# Mutations at a nanobody interface with toxin CcdB

CcdB is a toxin from Pseudomonadota that poisons DNA gyrase. The site considered here combines hydrophobic strand and loop residues with polar and acidic neighbours.

Target sequence: MARYDFYRNADGNGYLLDVQSDLLEGLNTRVVIPLMPPQIAPVPGRRLNPTFAIDGKDHVMVTQFISAFTASELSDAEGNLSKHHDDIVAALDMLFQGF

Starting nanobody: QVQLVESGGGLVQAGGSLRLSCAASGFTSNILFMNWFRRAPGKEREFVAAISVSTGITFYTDSVQGRFTISRDHAKNTVSLQMNSLRPEDTAVYYCAAYLKLRSFLSMYWGQGTRVTVSA

Predicted starting complex, target first:
């Protein structure tokens, strides 16, 4: 598992995005952010909640719902969003720094 | 596994106030966020407010910021939405929703909704 890997939410509603630094690979926990269909996503902020297309469908990164999973709770990665690094980091900066 | 029952909806005039409540029962220890969503006639359901169970940090959609306040009563396992300065465009069915961490996934559980009508 690597930073920006995303995993199917077993509930069938979207995905879980791994945002943890690869330098922290040795921890048994991973920091994840839900990627939700727009119809159920809380969108208080434009930069806080970027949208990404996965399998041709929009998903909202609900940064404020950041959570921790144990590594064993995550399945096989469906893909990786590293191409969206700048938007993901901007959202994390908004969450933690406010700018 | 989680049951959510909303109350407090009704008819109110523009500029008025209303307080919604949501009682959670069942496996409530896994709840991460309590939420309010709403569905206006002919529109898609939209997010209104959320509160983190662990930190108490709150989030609001732009159109209700400063007018609505979400709060949680830990002792009664309830969440409330205080709605002030109500406008006709706030007319909707309001849904309580609980966002839970279960093993291997996150899930949203929904209440049945309570109707709020704001007359001009």
């Amino acid at each position: 598992m690597a930073r920006y890997d995303f995993y199917r939410n077993a509930d069938g509603n979207g995905y879980l995005l791994d945002v943890q630094s690869d330098l922290l690979e040795g921890l048994n926990t991973r920091v994840v952010i839900p990627l939700m269909p727009p119809q159920i996503a809380p969108v208080p902020g434009r930069r806080l909640n970027p949208t990404f297309a996965i399998d041709g469908k929009d998903h909202v990164m609900v940064t404020q719902f950041i959570s921790a999973f144990t590594a064993s709770e995550l399945s096989d990665a469906e893909g990786n969003l590293s191409k969206h690094h700048d938007d993901i980091v901007a959202a994390l900066d908004m969450l933690f720094q406010g700018f | 596994q989680v049951q959510l029952v909303e109350s407090g909806g009704g008819l109110v005039q523009a500029g008025g106030s209303l307080r919604l409540s949501c009682a959670a029962s069942g496996f409530t220890s896994n709840i991460l966020f309590m939420n309010w969503f709403r569905r206006a006639p002919g529109k898609e359901r939209e997010f209104v407010a959320a509160i983190s169970v662990s930190t108490g940090i709150t989030f609001y959609t732009d159109s209700v910021q400063g007018r609505f306040t979400i709060s949680r009563d830990h002792a009664k396992n309830t969440v409330s939405l205080q709605m002030n300065s109500l406008r006709p465009e706030d007319t909707a069915v309001y849904y309580c929703a609980a966002y839970l961490k279960l093993r291997s996934f996150l899930s949203m559980y929904w209440g049945q909704g309570t109707r709020v009508t704001v007359s001009a």

Nothing was measured in the laboratory: every structure and effect was predicted computationally. Each design was compared with its parent, the best design up to that point. Numbering is sequential along each chain, and residues belong to the nanobody unless assigned to CcdB.

## Lysine 101 to alanine, arginine 103 to serine, leucine 106 to methionine, serine 107 to glycine

In CDR3, Lys101 and Arg103 met CcdB Glu73, the lysine through a salt bridge. Leu106 lay against CcdB Leu16 and Phe69, and Ser107 hydrogen-bonded to CcdB Asp11. The design scored level with the parent, which was retained. Three positions largely lost contact, but Met106 additionally reached CcdB Val32, perhaps compensating.

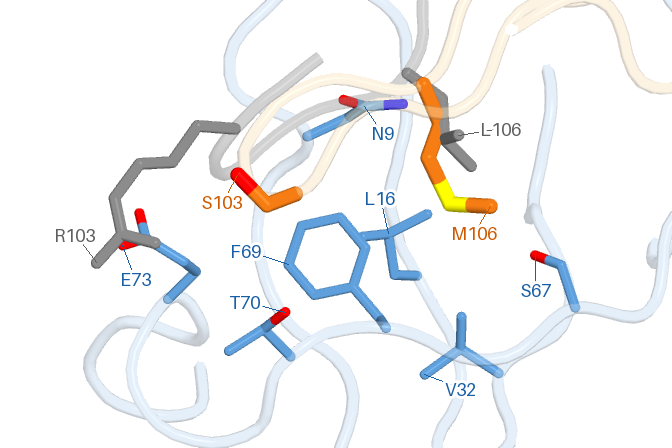
Leucine 106 to methionine and arginine 103 to serine (old gray, new orange), with CcdB Leu16, Phe69 and Glu73 (blue). The close-ups each come from a single predicted structure, whose polar contacts are dashed; the text counts only contacts that most of the models share.

## Lysine 101 to valine, leucine 106 to asparagine

Both original side chains touched CcdB Phe69, and the Leu106 backbone bonded to CcdB Asn9. Predicted binding was essentially unchanged, and the parent stayed. These contacts survived while the salt bridge disappeared, suggesting that the bridge contributed little.

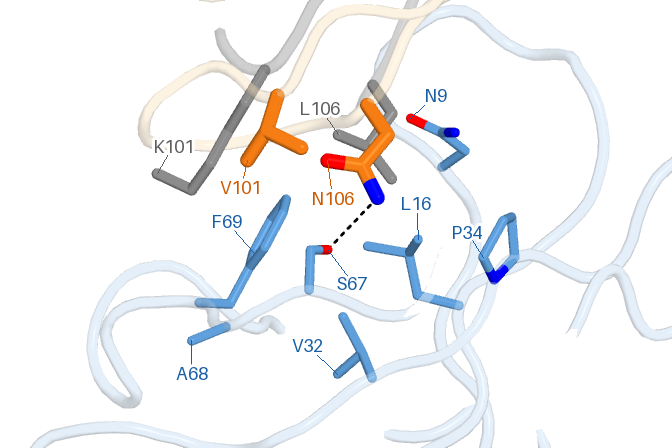
Leucine 106 to asparagine and lysine 101 to valine, beside CcdB Asn9 and Phe69.

## Phenylalanine 33 to leucine

Phe33, in CDR1, rested against CcdB Phe65. The mutant was a poorer predicted binder and could not be placed reliably. The smaller leucine may have been unable to replace the contact between two aromatic rings.

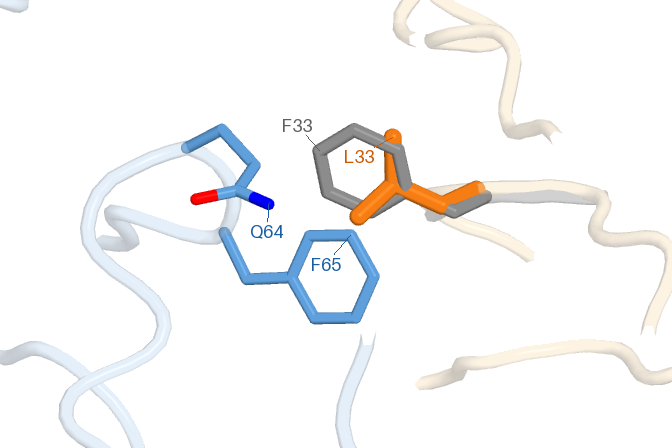
Phenylalanine 33 to leucine, with CcdB Gln64 and Phe65.

## Serine 54 to arginine, serine 104 to glycine, phenylalanine 105 to leucine, leucine 106 to phenylalanine

The serines made little or no contact, Phe105 covered CcdB Ala10 and Asp11, and Leu106 met CcdB Leu16 and Phe69. The predicted effect was negative. No dependable binding geometry emerged, leaving the responsible mutation unidentified.

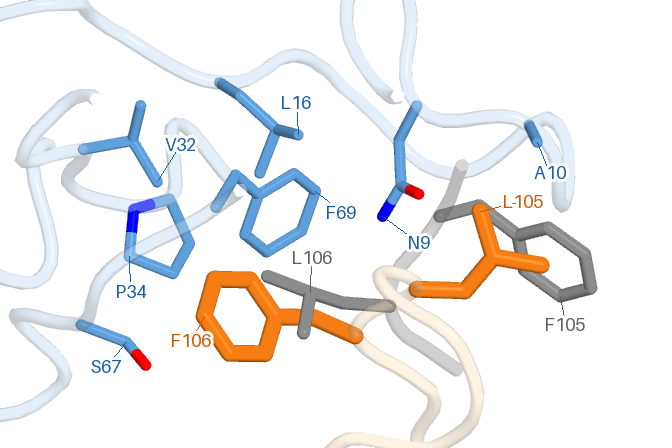
Leucine 106 to phenylalanine and phenylalanine 105 to leucine, near CcdB Ala10 and Leu16.

## Serine 29 to phenylalanine, phenylalanine 59 to tyrosine, serine 104 to glycine, phenylalanine 105 to glutamine

Ser29 had no stable partner, Phe59 touched CcdB Gln64, and Ser104 grazed CcdB Ala10, which Phe105 also contacted. This design scored above the parent and replaced it. Tyr59 added CcdB Pro44, Gly104 formed a main-chain hydrogen bond with CcdB Ala10, Gln105 kept the old contacts, and Phe29 remained unengaged. Glycine's flexibility may have let the backbones pair, although no mutation was isolated.

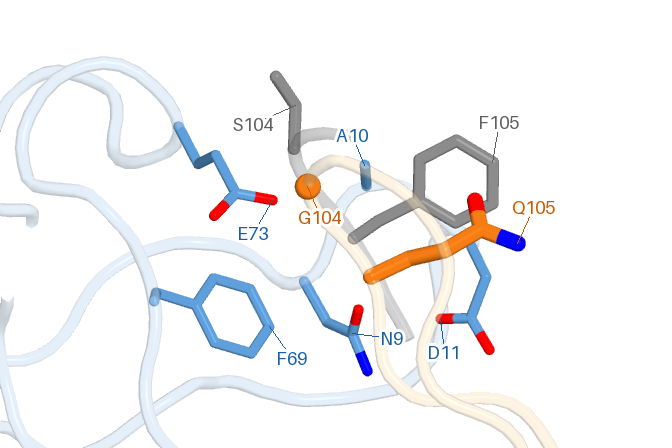
Phenylalanine 105 to glutamine and serine 104 to glycine, beside CcdB Ala10 and Asp11.

## Tyrosine 99 to leucine

Tyr99, in CDR3, contacted CcdB Pro34, Met36 and Phe65. The mutation was predicted to strengthen binding greatly and was carried forward. Leu99 touched only CcdB Phe65, while Lys101 traded its salt bridge for a hydrogen bond to the CcdB Ala68 backbone. A smaller hydrophobic side chain possibly allowed the loop to settle more favorably.

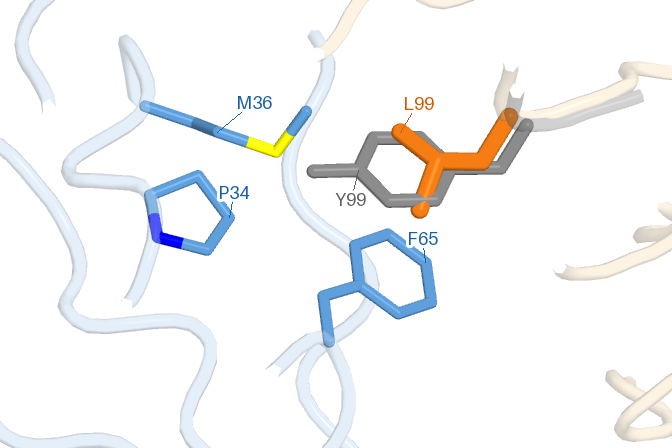
Tyrosine 99 to leucine, with CcdB Pro34, Met36 and Phe65.

## Asparagine 35 to tyrosine

Asn35, in CDR1, lightly brushed CcdB Pro42 and Phe65. The mutant scored far below the parent, with no reliable placement. There may have been too little room for a ring.

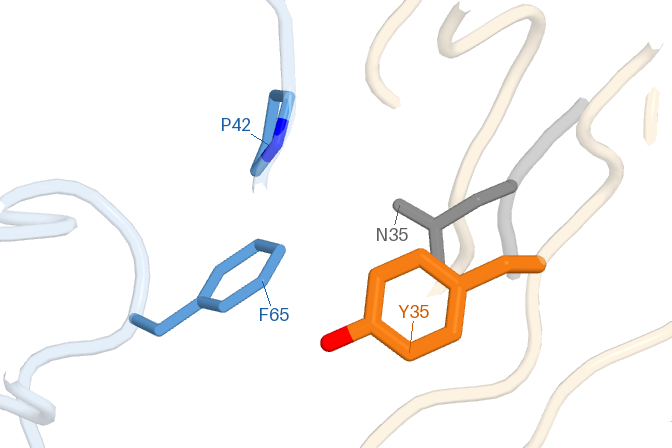
Asparagine 35 to tyrosine, near CcdB Pro42 and Phe65.

## Serine 52 to asparagine, isoleucine 57 to arginine, tyrosine 59 to phenylalanine, arginine 103 to glutamate

Ser52 and Ile57 lacked stable contacts, Tyr59 met CcdB Pro44 and Gln64, and Arg103 leaned on CcdB Glu73. The predicted effect was strongly negative. Although Arg57 bonded to the CcdB Leu95 backbone, Glu103 largely lost contact and Lys101 reverted to its salt bridge. Repulsion between Glu103 and CcdB Glu73 plausibly contributed.

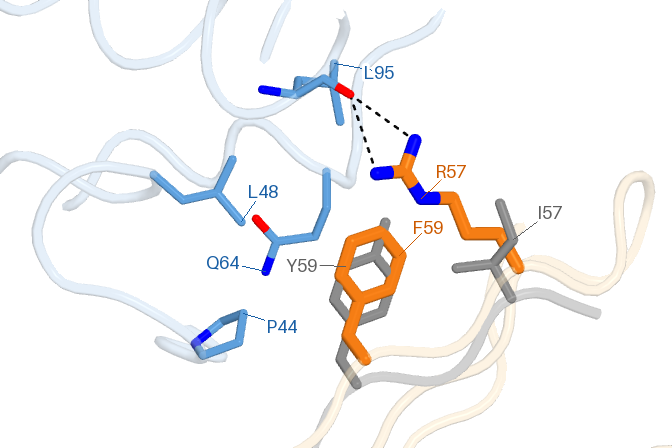
Tyrosine 59 to phenylalanine and isoleucine 57 to arginine, with CcdB Gln64 and Leu95.

## Glutamine 105 to asparagine, methionine 108 to tryptophan

In this parent, Gln105 hydrogen-bonded to the CcdB Asp11 backbone, and Met108 touched CcdB Met36. The pair made a much poorer predicted binder. Trp108 added CcdB Ile40, Pro42 and Phe65, but Asn105 bonded to CcdB Ala10 instead, and Gly104 lost its bond there. The bulky indole may have displaced CDR3.

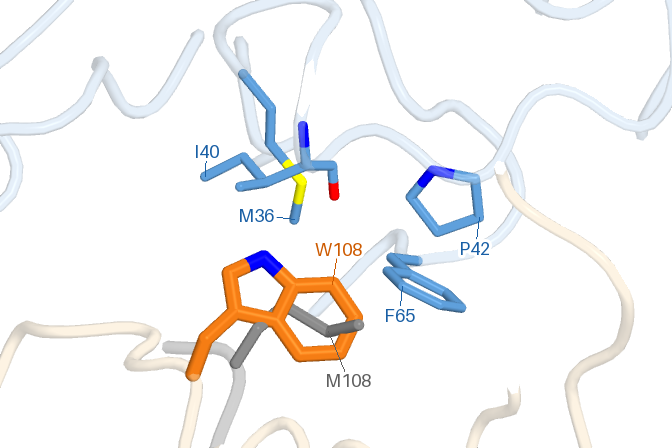
Methionine 108 to tryptophan, among CcdB Met36, Ile40, Pro42 and Phe65.

## Glutamine 105 to asparagine

Gln105, lying along CcdB Ala10 and Asp11, was next mutated alone. The design scored below the parent. Asn105 bonded to CcdB Asn9 in place of the CcdB Asp11 backbone, probably because it is one methylene shorter. The steeper fall of the preceding design implied that Trp108 had done further harm.

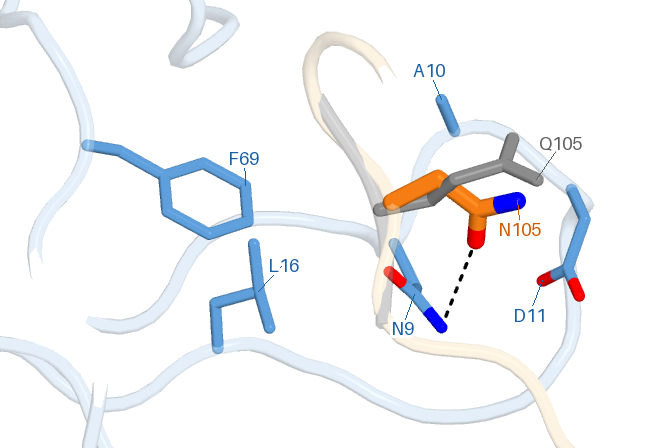
Glutamine 105 to asparagine, beside CcdB Asn9, Ala10 and Asp11.

## Leucine 32 to threonine, leucine 102 to tyrosine, glycine 104 to histidine, leucine 106 to tyrosine

Leu32 and Leu102 were peripheral, whereas Gly104 bonded to CcdB Ala10 and Glu73, and Leu106 sat among CcdB Leu16, Pro34, Ser67 and Phe69. The mutations were predicted to weaken binding sharply. No trustworthy complex resulted; crowding at positions 104 and 106 was one possible cause.

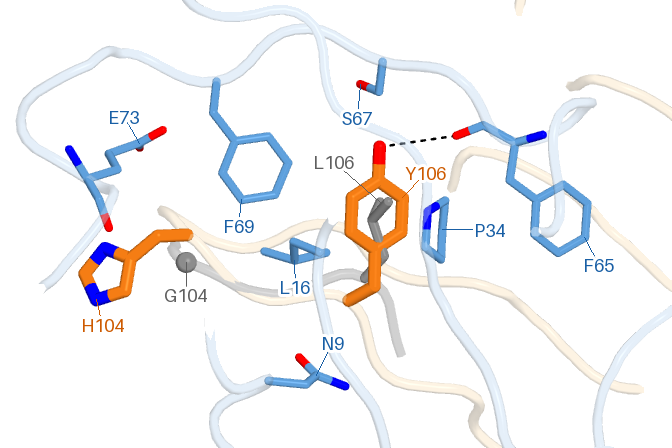
Leucine 106 to tyrosine and glycine 104 to histidine, near CcdB Leu16 and Phe69.

## Phenylalanine 33 to threonine, leucine 99 to phenylalanine, arginine 103 to proline, glutamine 105 to tyrosine

Phe33 and Leu99 shared CcdB Phe65, Arg103 touched CcdB Glu73, and Gln105 bonded to CcdB Asp11. The result fell far below the parent. Positions 101, 104 and 105 lost their hydrogen bonds to the target backbone, suggesting a shifted loop, perhaps partly from proline's rigidity.

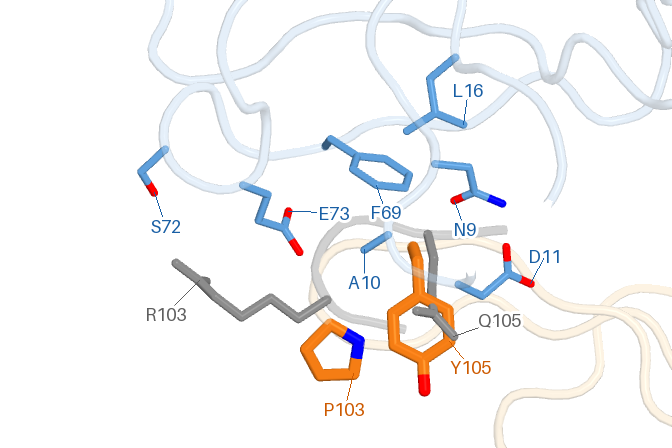
Glutamine 105 to tyrosine and arginine 103 to proline, with CcdB Asp11 and Glu73.

## Leucine 32 to tryptophan, phenylalanine 33 to tyrosine, tyrosine 59 to arginine, glycine 104 to leucine

Leu32 skimmed CcdB Ser67, Phe33 and Tyr59 both met CcdB Gln64, and Gly104 paired with CcdB Ala10. This was a far poorer predicted binder, of uncertain orientation. With all three CDRs altered, the cause could not be assigned.

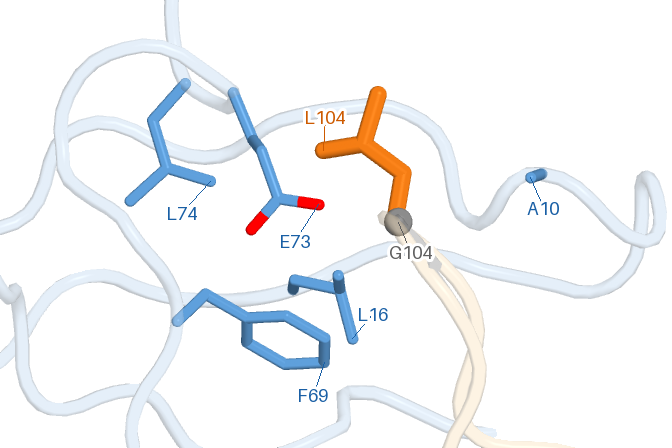
Glycine 104 to leucine, near CcdB Ala10, Phe69 and Glu73.

## Tyrosine 59 to phenylalanine, glutamine 105 to tyrosine

Tyr59 contacted CcdB Pro44 and Gln64, and Gln105 engaged CcdB Ala10 and Asp11. A large negative effect was predicted. Phe59 lost the proline contact, Tyr105 lay against the loop without hydrogen bonding, and Lys101 returned to its salt bridge. Aromatic packing apparently could not replace bonds to the target backbone.

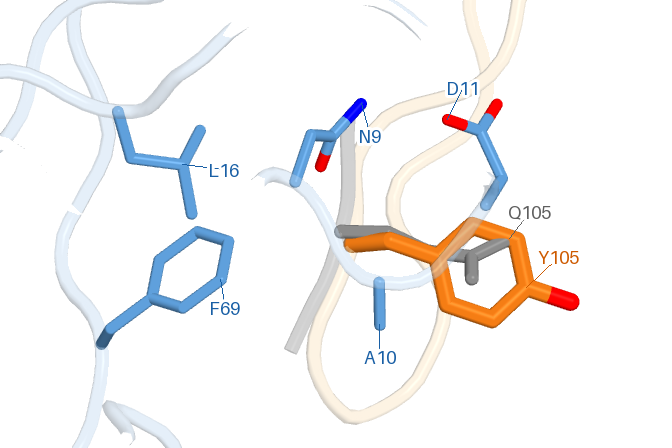
Glutamine 105 to tyrosine, beside CcdB Asn9, Ala10 and Asp11.

## Leucine 99 to tryptophan, lysine 101 to aspartate, leucine 102 to histidine, glycine 104 to isoleucine

Leu99, Lys101 and Gly104 engaged CcdB Phe65, Ala68 and Ala10, respectively, while Leu102 made only glancing contact. The design scored far below the parent and had no well-defined binding mode. Added bulk, or a negative charge near CcdB Glu73, could have been responsible.

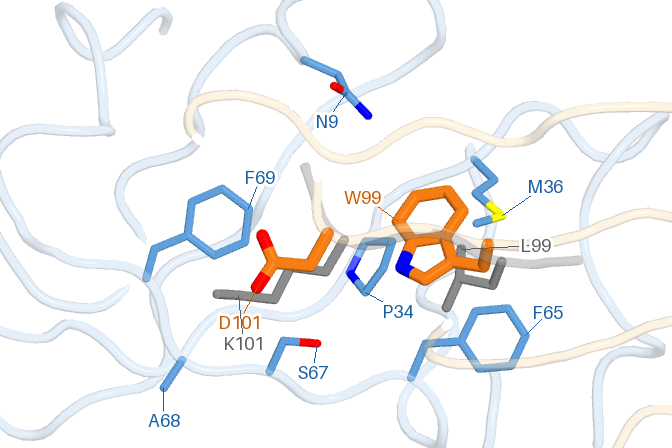
Leucine 99 to tryptophan and lysine 101 to aspartate, with CcdB Phe65 and Ala68.

## Phenylalanine 33 to methionine, leucine 99 to valine, lysine 101 to phenylalanine, leucine 106 to threonine

Phe33 and Leu99 pressed on CcdB Phe65, and Lys101 and Leu106 on CcdB Phe69. Predicted binding weakened greatly. The new contacts could not be established, but packing around both target rings may have suffered.

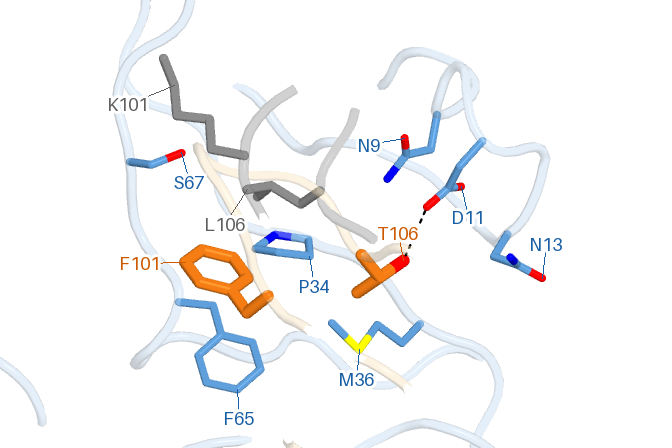
Leucine 106 to threonine and lysine 101 to phenylalanine, near CcdB Asn9 and Ser67.

## Serine 52 to asparagine, serine 54 to aspartate

Neither CDR2 serine contacted the target consistently. The predicted effect was positive, and this design became the parent. The new residues also lacked stable partners, and Gly104 lost its bond to CcdB Glu73, so the contacts did not explain the gain.

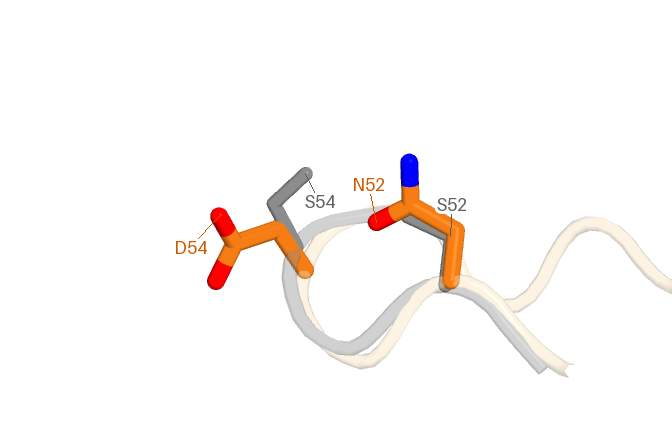
Serine 52 to asparagine and serine 54 to aspartate, with no CcdB residue close enough to draw.

## Lysine 101 to valine

Lys101 bonded to the CcdB Ala68 backbone and lay against CcdB Phe69. The mutant was a much poorer predicted binder and could not be positioned with confidence. Valine had been tolerated earlier alongside Asn106, when the parent's lysine formed the salt bridge. Lysine therefore seemed to matter once it had acquired the backbone bond.

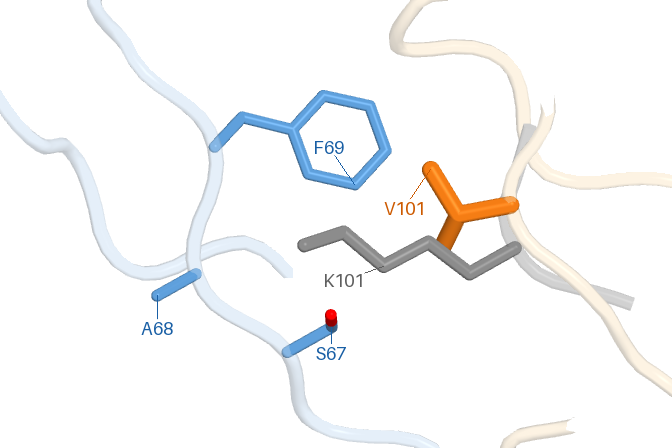
Lysine 101 to valine, beside CcdB Ser67, Ala68 and Phe69.

## Phenylalanine 33 to tyrosine, asparagine 35 to glutamine, tyrosine 59 to threonine, leucine 99 to threonine

Phe33, Leu99 and, marginally, Asn35 touched CcdB Phe65, while Tyr59 covered CcdB Pro44, Leu48 and Gln64. The combination scored far below the parent. No reliable arrangement was found; smaller or more polar residues probably suited this mostly hydrophobic surface poorly.

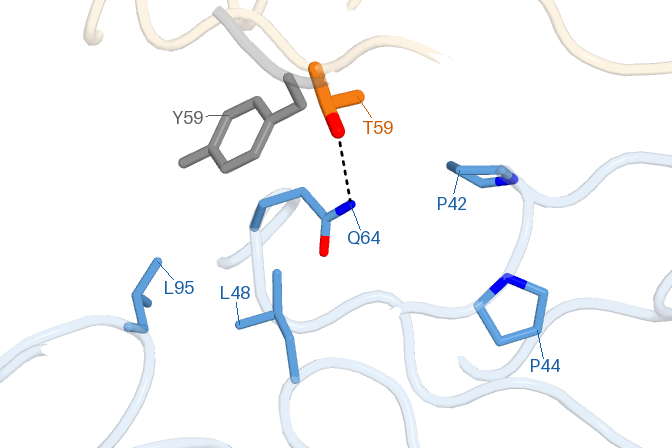
Tyrosine 59 to threonine, with CcdB Pro44, Leu48 and Gln64.

## The final design and what the predictions favor

The best design arose from the paired mutations of serines 52 and 54. It differed from the start by Phe29, Asn52, Asp54, Tyr59, Leu99, Gly104 and Gln105, and was a far better predicted binder, with a confidently modelled interface.

Final sequence: QVQLVESGGGLVQAGGSLRLSCAASGFTFNILFMNWFRRAPGKEREFVAAINVDTGITYYTDSVQGRFTISRDHAKNTVSLQMNSLRPEDTAVYYCAALLKLRGQLSMYWGQGTRVTVSA

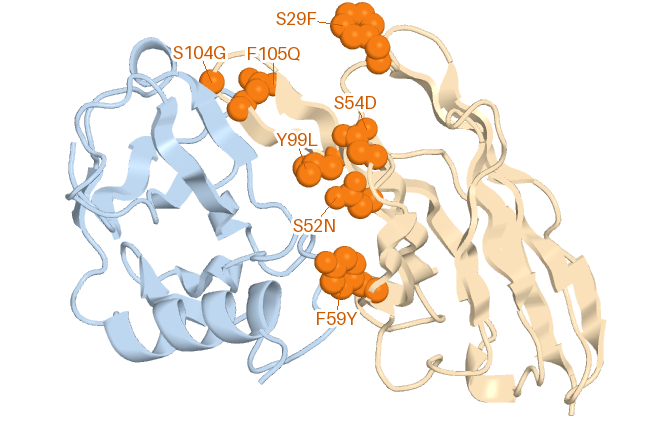
The final complex, with CcdB pale blue, the nanobody pale orange and mutated side chains as orange spheres.

The predictions favor hydrophobic cover for CcdB Phe65, from phenylalanine at 33 and a compact leucine at 99. Aromatic Phe37, Phe47, Tyr59 and Trp110 lined CcdB Ile40 to Pro44, although only position 59 among these was varied. Leu106 and Met108 covered the target strands, with methionine and asparagine tolerated at 106 in early combinations.

They also favor a CDR3 that hydrogen-bonds to the target backbone: lysine at 101 for CcdB Ala68, glycine at 104 for CcdB Ala10, and glutamine at 105 for CcdB Asp11. They argue against large rings at 35, 99 and 108, a shorter amide at 105 and, less certainly, bulk at 104 or acidic residues near CcdB Glu73. Extra contacts, including the salt bridge to that glutamate, were not favored when they came at the expense of these backbone bonds.